Researcher: The target is a sulfurtransferase TusA family protein from Gilvimarinus.

Target sequence: MTKIDPSSSLPSATLVDARQLRCPMPLLRAKQAMRPLAVGDQIEVRATDAGSVRDFHAYVQLAGHQMIEFIDMGDEYVYLIEKGGAV

Starting minibinder sequence: SSEDDDVSDEAIDALAPAFRDWLEKNGKKNGLTDEEIRELLEDAKEEVKKNPKLLRVYKDMIA

Predicted starting complex, target first:
Amino acid sequence: MTKIDPSSSLPSATLVDARQLRCPMPLLRAKQAMRPLAVGDQIEVRATDAGSVRDFHAYVQLAGHQMIEFIDMGDEYVYLIEKGGAV
Amino acid sequence: SSEDDDVSDEAIDALAPAFRDWLEKNGKKNGLTDEEIRELLEDAKEEVKKNPKLLRVYKDMIA
């Protein structure tokens, strides 16, 4: 077993603060942030509106991106999304 | 390349007015500029050209 993380110098995800925005604004802000990114680049979105959960999962699946991680922190939601090229 | 020729711009345009109307009504209240609204609309059109099932996603999120 070789779970080694000797460096956390991975490219940082682009941060998208969508807290206190109502749906669909968290998704729209995320789309704006992804527009200049390359395939494989990541964004980290923080949102508080519970409706964002449906919006992000549906959009990410159909747009060909990948939900790397979804976290319900109780007071906010965190989405780590990798921009895809629709494989 | 041929995929762009196969996608109907008329179907995409039929959904664009509703999404544009929503963005104009609600986008500025949320701090979007006119340029940002145009870019979001154009981006949505491009995405729908690649996957027409996204039409429903855009309709559902603004309903």

Modeller: All structures and effects on binding here are computed, not measured, and reflect how a structure prediction model judges the interface.

Researcher: The first round changes the binder from E to N at position 39 and V to F at position 57. What happens?

Modeller: The pair is predicted to strengthen binding and becomes the baseline. On the binder's third helix, V57 touches only target Y59, whereas F57 also reaches L27, A58 and L62. On its second helix, N39 replaces a salt bridge to target R35 with a hydrogen bond. The ring plausibly fills a hydrophobic patch that valine cannot span, though either change could contribute.

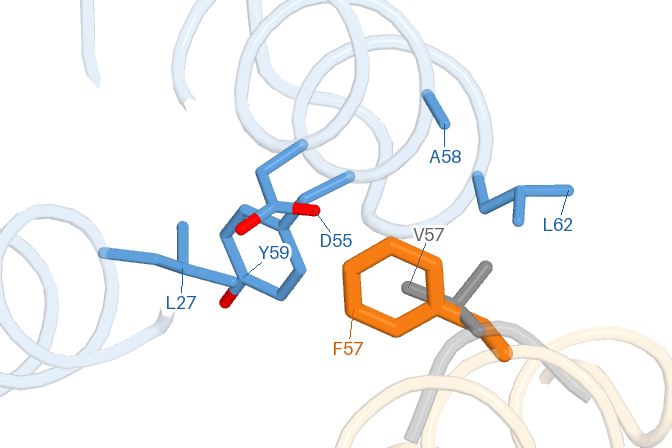
V to F at binder position 57, with the old side chain gray, the new one orange and target L27, D55, A58, Y59 and L62 blue. Here and below, any dashes link polar atoms that lie close in one sampled model; the text counts only contacts that most of the models share.

Researcher: What about L to I at position 32, L to R at position 40 and E to D at position 47?

Modeller: Predicted affinity decreases sharply, and no reliable bound arrangement emerges. In the baseline, binder L32 touches target M25, binder L40 lies against target L28, K31 and Q32, and binder E47 forms a salt bridge with target K31 and a hydrogen bond with Y59. Arginine may be repelled by that lysine, and aspartate may be too short to reach both of the glutamate's partners.

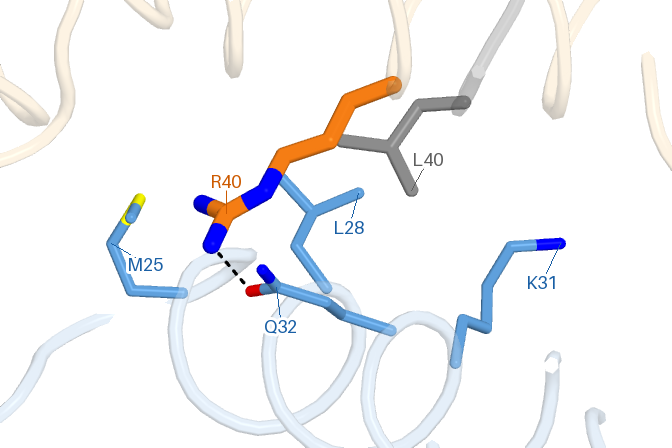
L to R at binder position 40, beside target M25, L28, K31 and Q32.

Researcher: And F to Q at position 19, F to M at position 57 and M to W at position 61?

Modeller: These are expected to hurt badly. Binder M57 keeps only target Y59 from the patch the ring covered. Binder W61 adds target L27 and D55 to its contacts, so touching more residues is no guarantee of improvement. Binder position 19 has no steady target contact either way, but a polar glutamine there might loosen the fold.

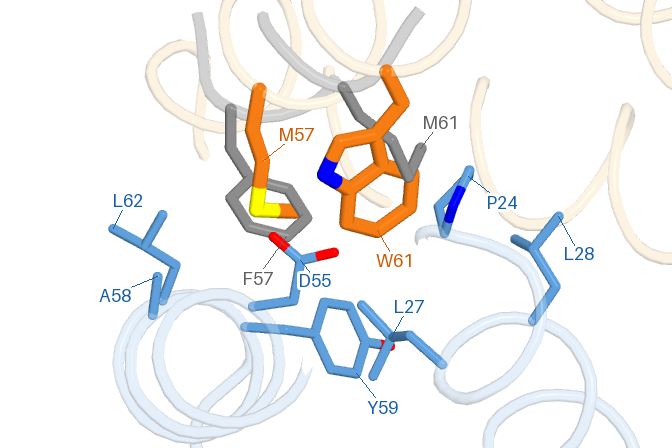
F to M at binder position 57 and M to W at position 61, near target P24, L27, L28, D55 and Y59.

Researcher: How do L to Y at position 40 and E to V at position 47 fare?

Modeller: The modelled interaction gets much weaker, and the binder cannot be placed with confidence. Valine cannot supply the glutamate's polar bonds to target K31 and Y59, while tyrosine may be too bulky beside target L28, K31 and Q32. Both reasons are inferences from the baseline.

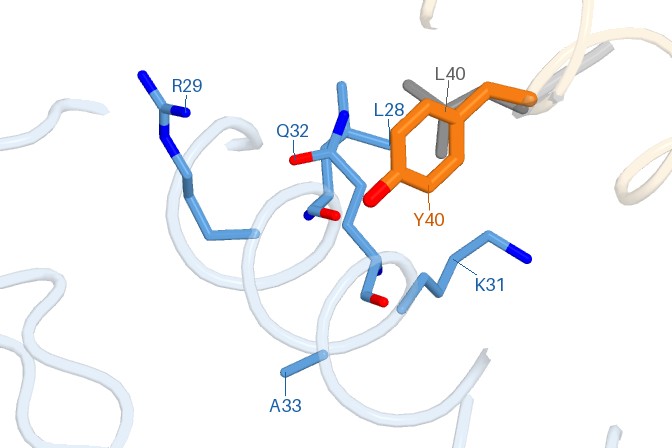
L to Y at binder position 40, overlaid on the baseline pose near target L28, K31 and Q32.

Researcher: Next come N to L at position 30, L to I at position 40 and L to Y at position 54.

Modeller: They are predicted to weaken binding. Binder L30 preserves the loop's contacts, but I40 loses target K31. Binder Y54 hydrogen-bonds to the backbone of target A63, while binder E47 parts from target Y59 and binder N51 loses its bond to the backbone of target L62. The new shapes may nudge this part of the interface out of alignment.

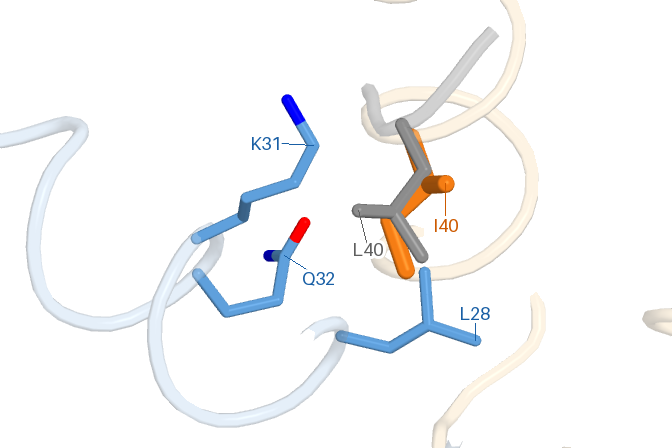
L to I at binder position 40, with target L28, K31 and Q32.

Researcher: What comes of N to L at position 39 with F to Y at position 57?

Modeller: The pair is predicted to be tolerated, with no clear gain, so the baseline stays. Binder Y57 covers the same patch as phenylalanine and adds a hydrogen bond to the backbone of target D55. Binder L39 still rests against target R35, without the hydrogen bond, and binder D43 switches its salt bridge from target R35 to K31. Some packing on target L28 and Q32 disappears, so gains and losses may cancel.

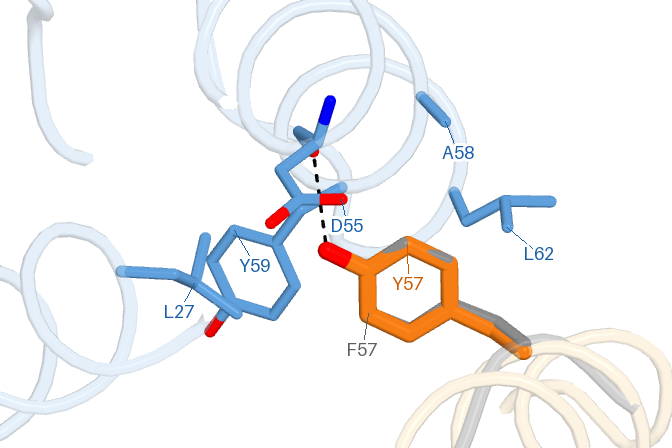
F to Y at binder position 57, among target L27, D55, A58, Y59 and L62.

Researcher: Now D to P at position 6, L to F at position 32 and K to A at position 50?

Modeller: Predicted affinity increases, and all three enter the baseline. In the binder's loop, L32 touches target M25, whereas F32 lies against target L28, R29 and Q32. Binder W22 picks up target M25. Binder position 6 has no steady contact, and position 50 only grazes the target's tail. Broader packing by the ring is the likeliest explanation, although this round does not isolate it.

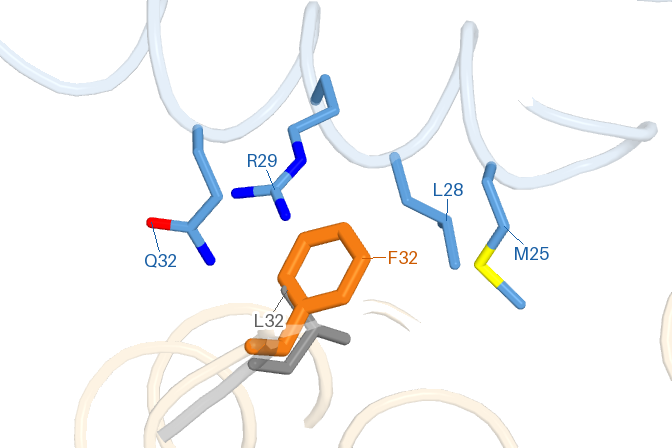
L to F at binder position 32, with target M25, L28, R29 and Q32.

Researcher: What follows from L to I at position 23, E to A at position 36 and A to E at position 50?

Modeller: This set is expected to hurt. Binder I23 settles more closely on target L28, but A36 gives up most of the glutamate's contact with target Q32, and E50 finds no steady partner. Alanine may be too small to cover that glutamine, though the other changes could share the cost.

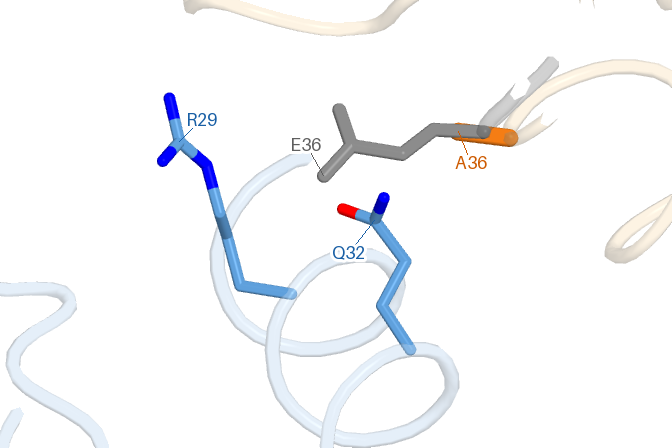
E to A at binder position 36, near target R29 and Q32.

Researcher: And N to H at position 26 with D to E at position 43?

Modeller: Predicted affinity is about the same, and neither is kept. Binder position 26 skims target M25 with either side chain. The longer acid at binder position 43 pairs with target K31 instead of R35, apparently an even trade of salt bridges.

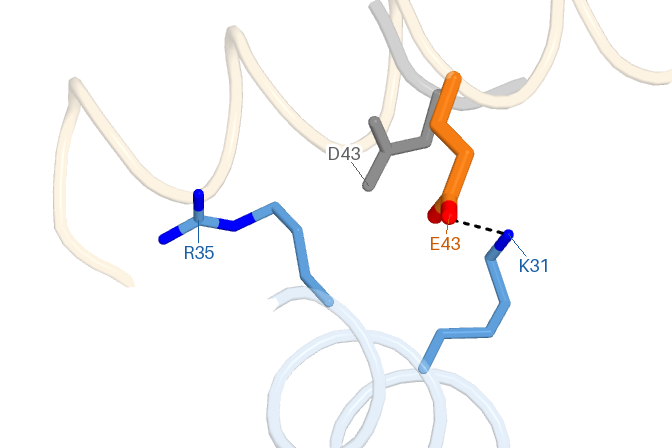
D to E at binder position 43, with target K31 and R35.

Researcher: What about F to L at position 32 and Y to L at position 58?

Modeller: That is predicted to be very damaging. Binder L32 retreats from target L28, R29 and Q32 to M25, which binder W22 no longer touches. Binder L58 also lacks the hydroxyl through which tyrosine hydrogen-bonds to target K31. The result fits a preference for a ring at position 32, but the lost bond could matter as much.

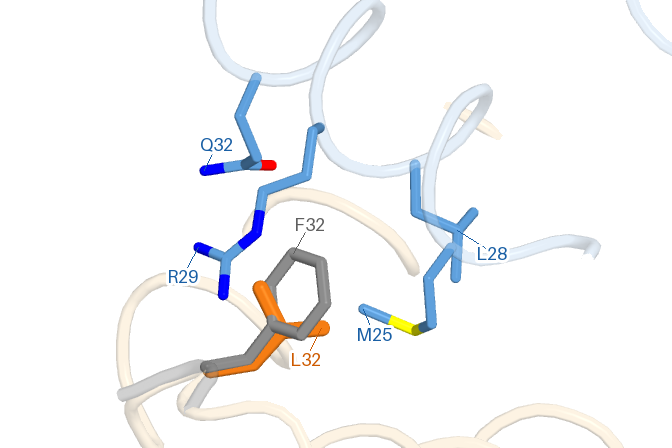
F to L at binder position 32, beside target M25, L28, R29 and Q32.

Researcher: How does the binder take L to V at position 23 and N to V at position 26?

Modeller: The modelled interaction gets weaker. On the binder's first helix, V23 loses a faint contact with target L28, while V26 sits more firmly on target M25. Binder L54 also gains target A63. These contacts do not explain the decline; valine's poor fit to helical backbones might.

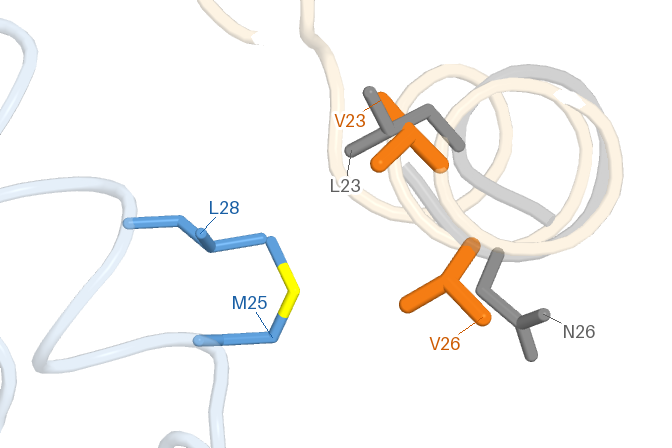
N to V at binder position 26 and L to V at position 23, with target M25 and L28.

Researcher: Next are P to A at position 17 and K to R at position 53.

Modeller: Together they are predicted to be advantageous, and both join the baseline. The contacts offer no clear reason: binder R53 lies against target L62 just as lysine does, and binder position 17 has no steady target contact. Replacing proline could stabilize the first helix, or arginine could offer a broader packing surface.

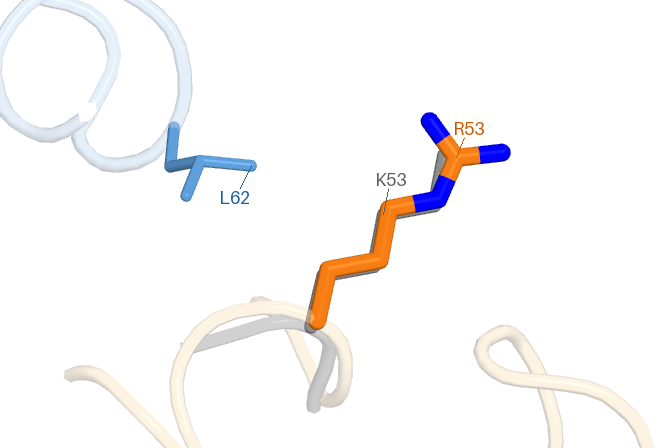
K to R at binder position 53, next to target L62.

Researcher: What do E to D at position 36 and E to K at position 47 do?

Modeller: They are predicted to weaken binding greatly, leaving no trustworthy pose. Lysine at binder position 47 would face target K31 with a like charge, probably turning attraction into repulsion. Binder E36 packs against target Q32 and makes a backbone hydrogen bond to it, so shortening that side chain may add to the cost.

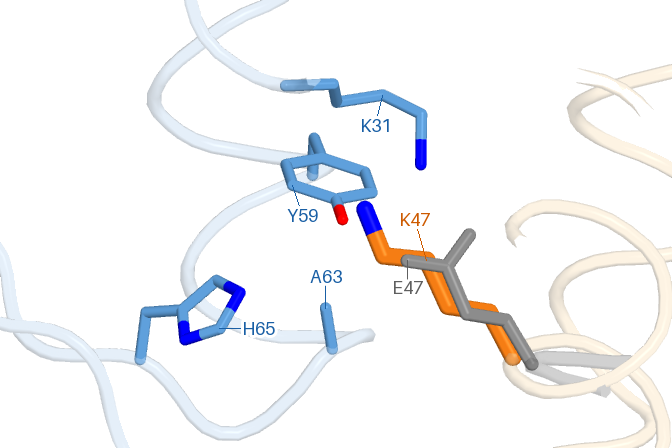
E to K at binder position 47, overlaid on the baseline pose with target K31, Y59, A63 and H65.

Researcher: And N to V at position 30, E to T at position 36 and E to V at position 47?

Modeller: Predicted affinity decreases steeply. Binder V30 keeps the loop's contacts and adds target L21, and binder T36 still engages target Q32. However, binder V47 loses target K31 and Y59, and binder L40 comes away from target K31 and Q32. Binder D43 gains a salt bridge to that lysine, which seems a poor substitute for the arrangement around E47.

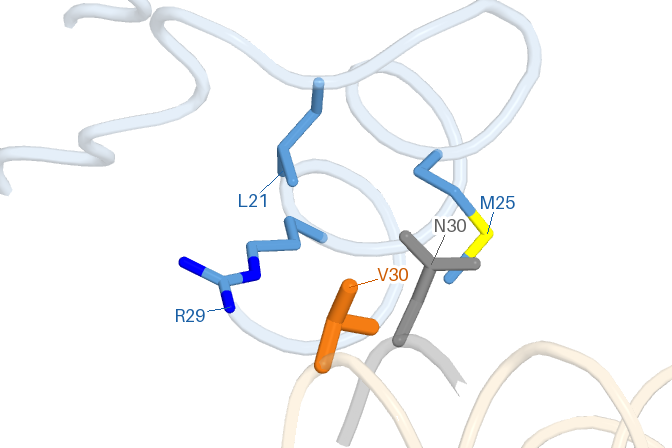
N to V at binder position 30, with target L21, M25 and R29.

Researcher: What happens with W to F at position 22 and A to M at position 44?

Modeller: The modelled interaction is essentially unchanged, so the baseline stands. Binder F22 holds target P24 and M25 but no longer reaches L28. Binder M44 makes no steady target contact, while A50 settles against target V87. A smaller ring appears sufficient at position 22.

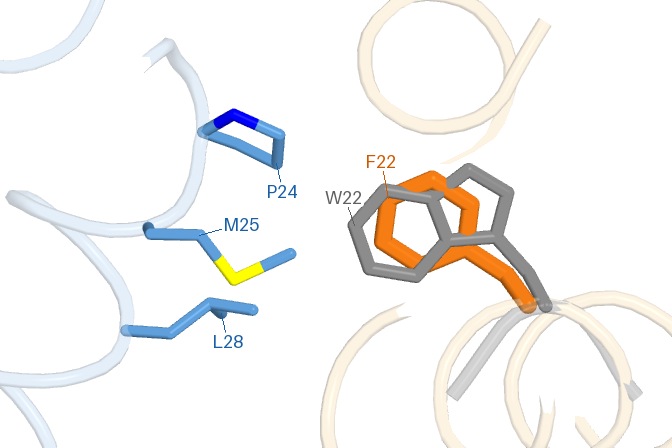
W to F at binder position 22, with target P24, M25 and L28.

Researcher: And W to Y at position 22 with N to A at position 51?

Modeller: These are predicted to be tolerated, though they are not carried forward. Binder Y22 likewise keeps target P24 and M25 and loses L28. Binder A51 drops the hydrogen bond to the backbone of target L62, while binder L54 gains target Y59 and A63. That bond may be dispensable, or the new packing may offset it.

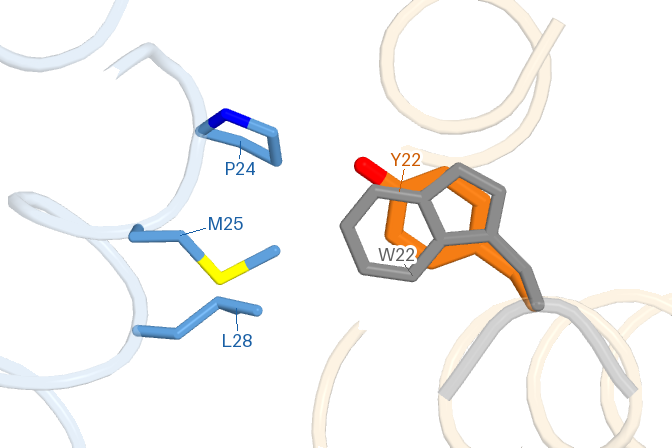
W to Y at binder position 22, beside target P24, M25 and L28.

Researcher: How about E to I at position 42 and R to P at position 53?

Modeller: Predicted affinity holds roughly level, and the baseline is retained. Binder position 42 has no steady partner before or after, and P53 only brushes target L62. This suggests that the arginine's packing is not essential.

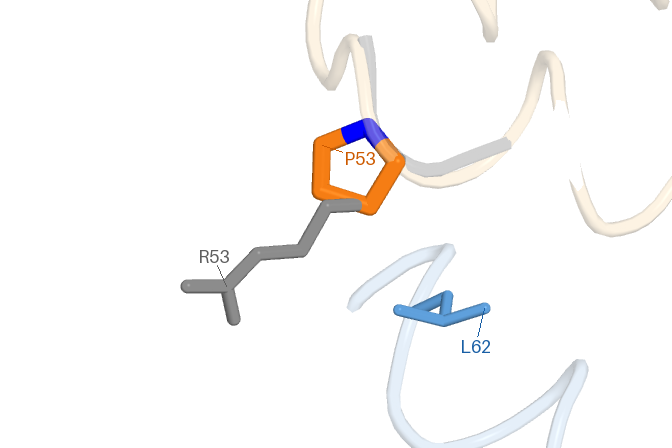
R to P at binder position 53, next to target L62.

Researcher: What about F to P at position 19 and E to L at position 47?

Modeller: The pair is expected to hurt severely, and the binder's placement becomes uncertain. Leucine cannot reproduce the glutamate's polar bonds to target K31 and Y59. Binder F19 only grazes target L28, but proline could disrupt the first helix, so either change may be responsible.

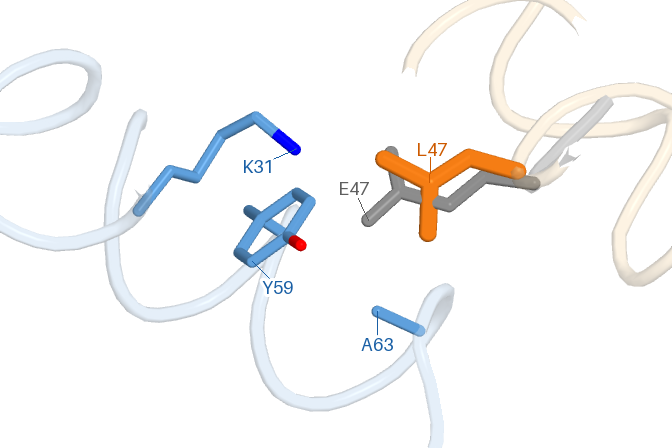
E to L at binder position 47, overlaid on the baseline pose with target K31, Y59 and A63.

Researcher: Which design comes out best overall?

Modeller: The baseline from round twelve, which has a confidently modelled interface and is predicted to bind far better than the start. It carries D to P at position 6, P to A at position 17, L to F at position 32, E to N at position 39, K to A at position 50, K to R at position 53 and V to F at position 57.

Final sequence: SSEDDPVSDEAIDALAAAFRDWLEKNGKKNGFTDEEIRNLLEDAKEEVKANPRLLRFYKDMIA

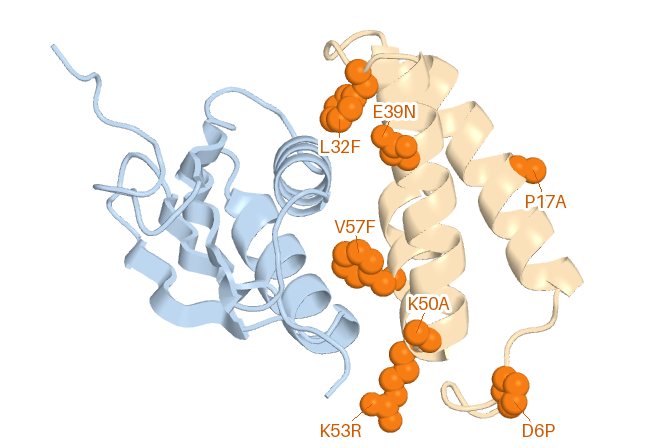
The whole final complex, with the target pale blue, the binder pale orange and side chains that differ from the start as orange spheres.

Researcher: So what does this target want from a binder?

Modeller: Every round combines changes, so preferences at single positions are inferences. The predictions favor hydrophobic packing around a polar anchor at target K31. Binder E47 pairs with that lysine and bonds to target Y59, while binder Y58 hydrogen-bonds to the lysine and L40 packs alongside it. Every round that shortens, neutralizes or reverses the acid at position 47 is predicted to be very damaging.

Around this anchor, the predictions favor aromatic rings: F or Y at binder position 57 against target L27, A58, Y59 and L62; F at position 32 against target M25, L28 and R29 in the final model; and W, F or Y at position 22 over target P24 and M25. They also favor keeping binder E36 against target Q32 and binder M61 against target P24 and L28. Binder positions 39, 42, 44, 51 and 53 look more permissive, and either acid serves at 43.

The predictions argue against replacing binder E47, putting R, Y or I in place of L40, or removing the rings at positions 32, 57 and 58. They also suggest leaving binder F19 and L23 alone, since these may support the fold despite hardly touching the target.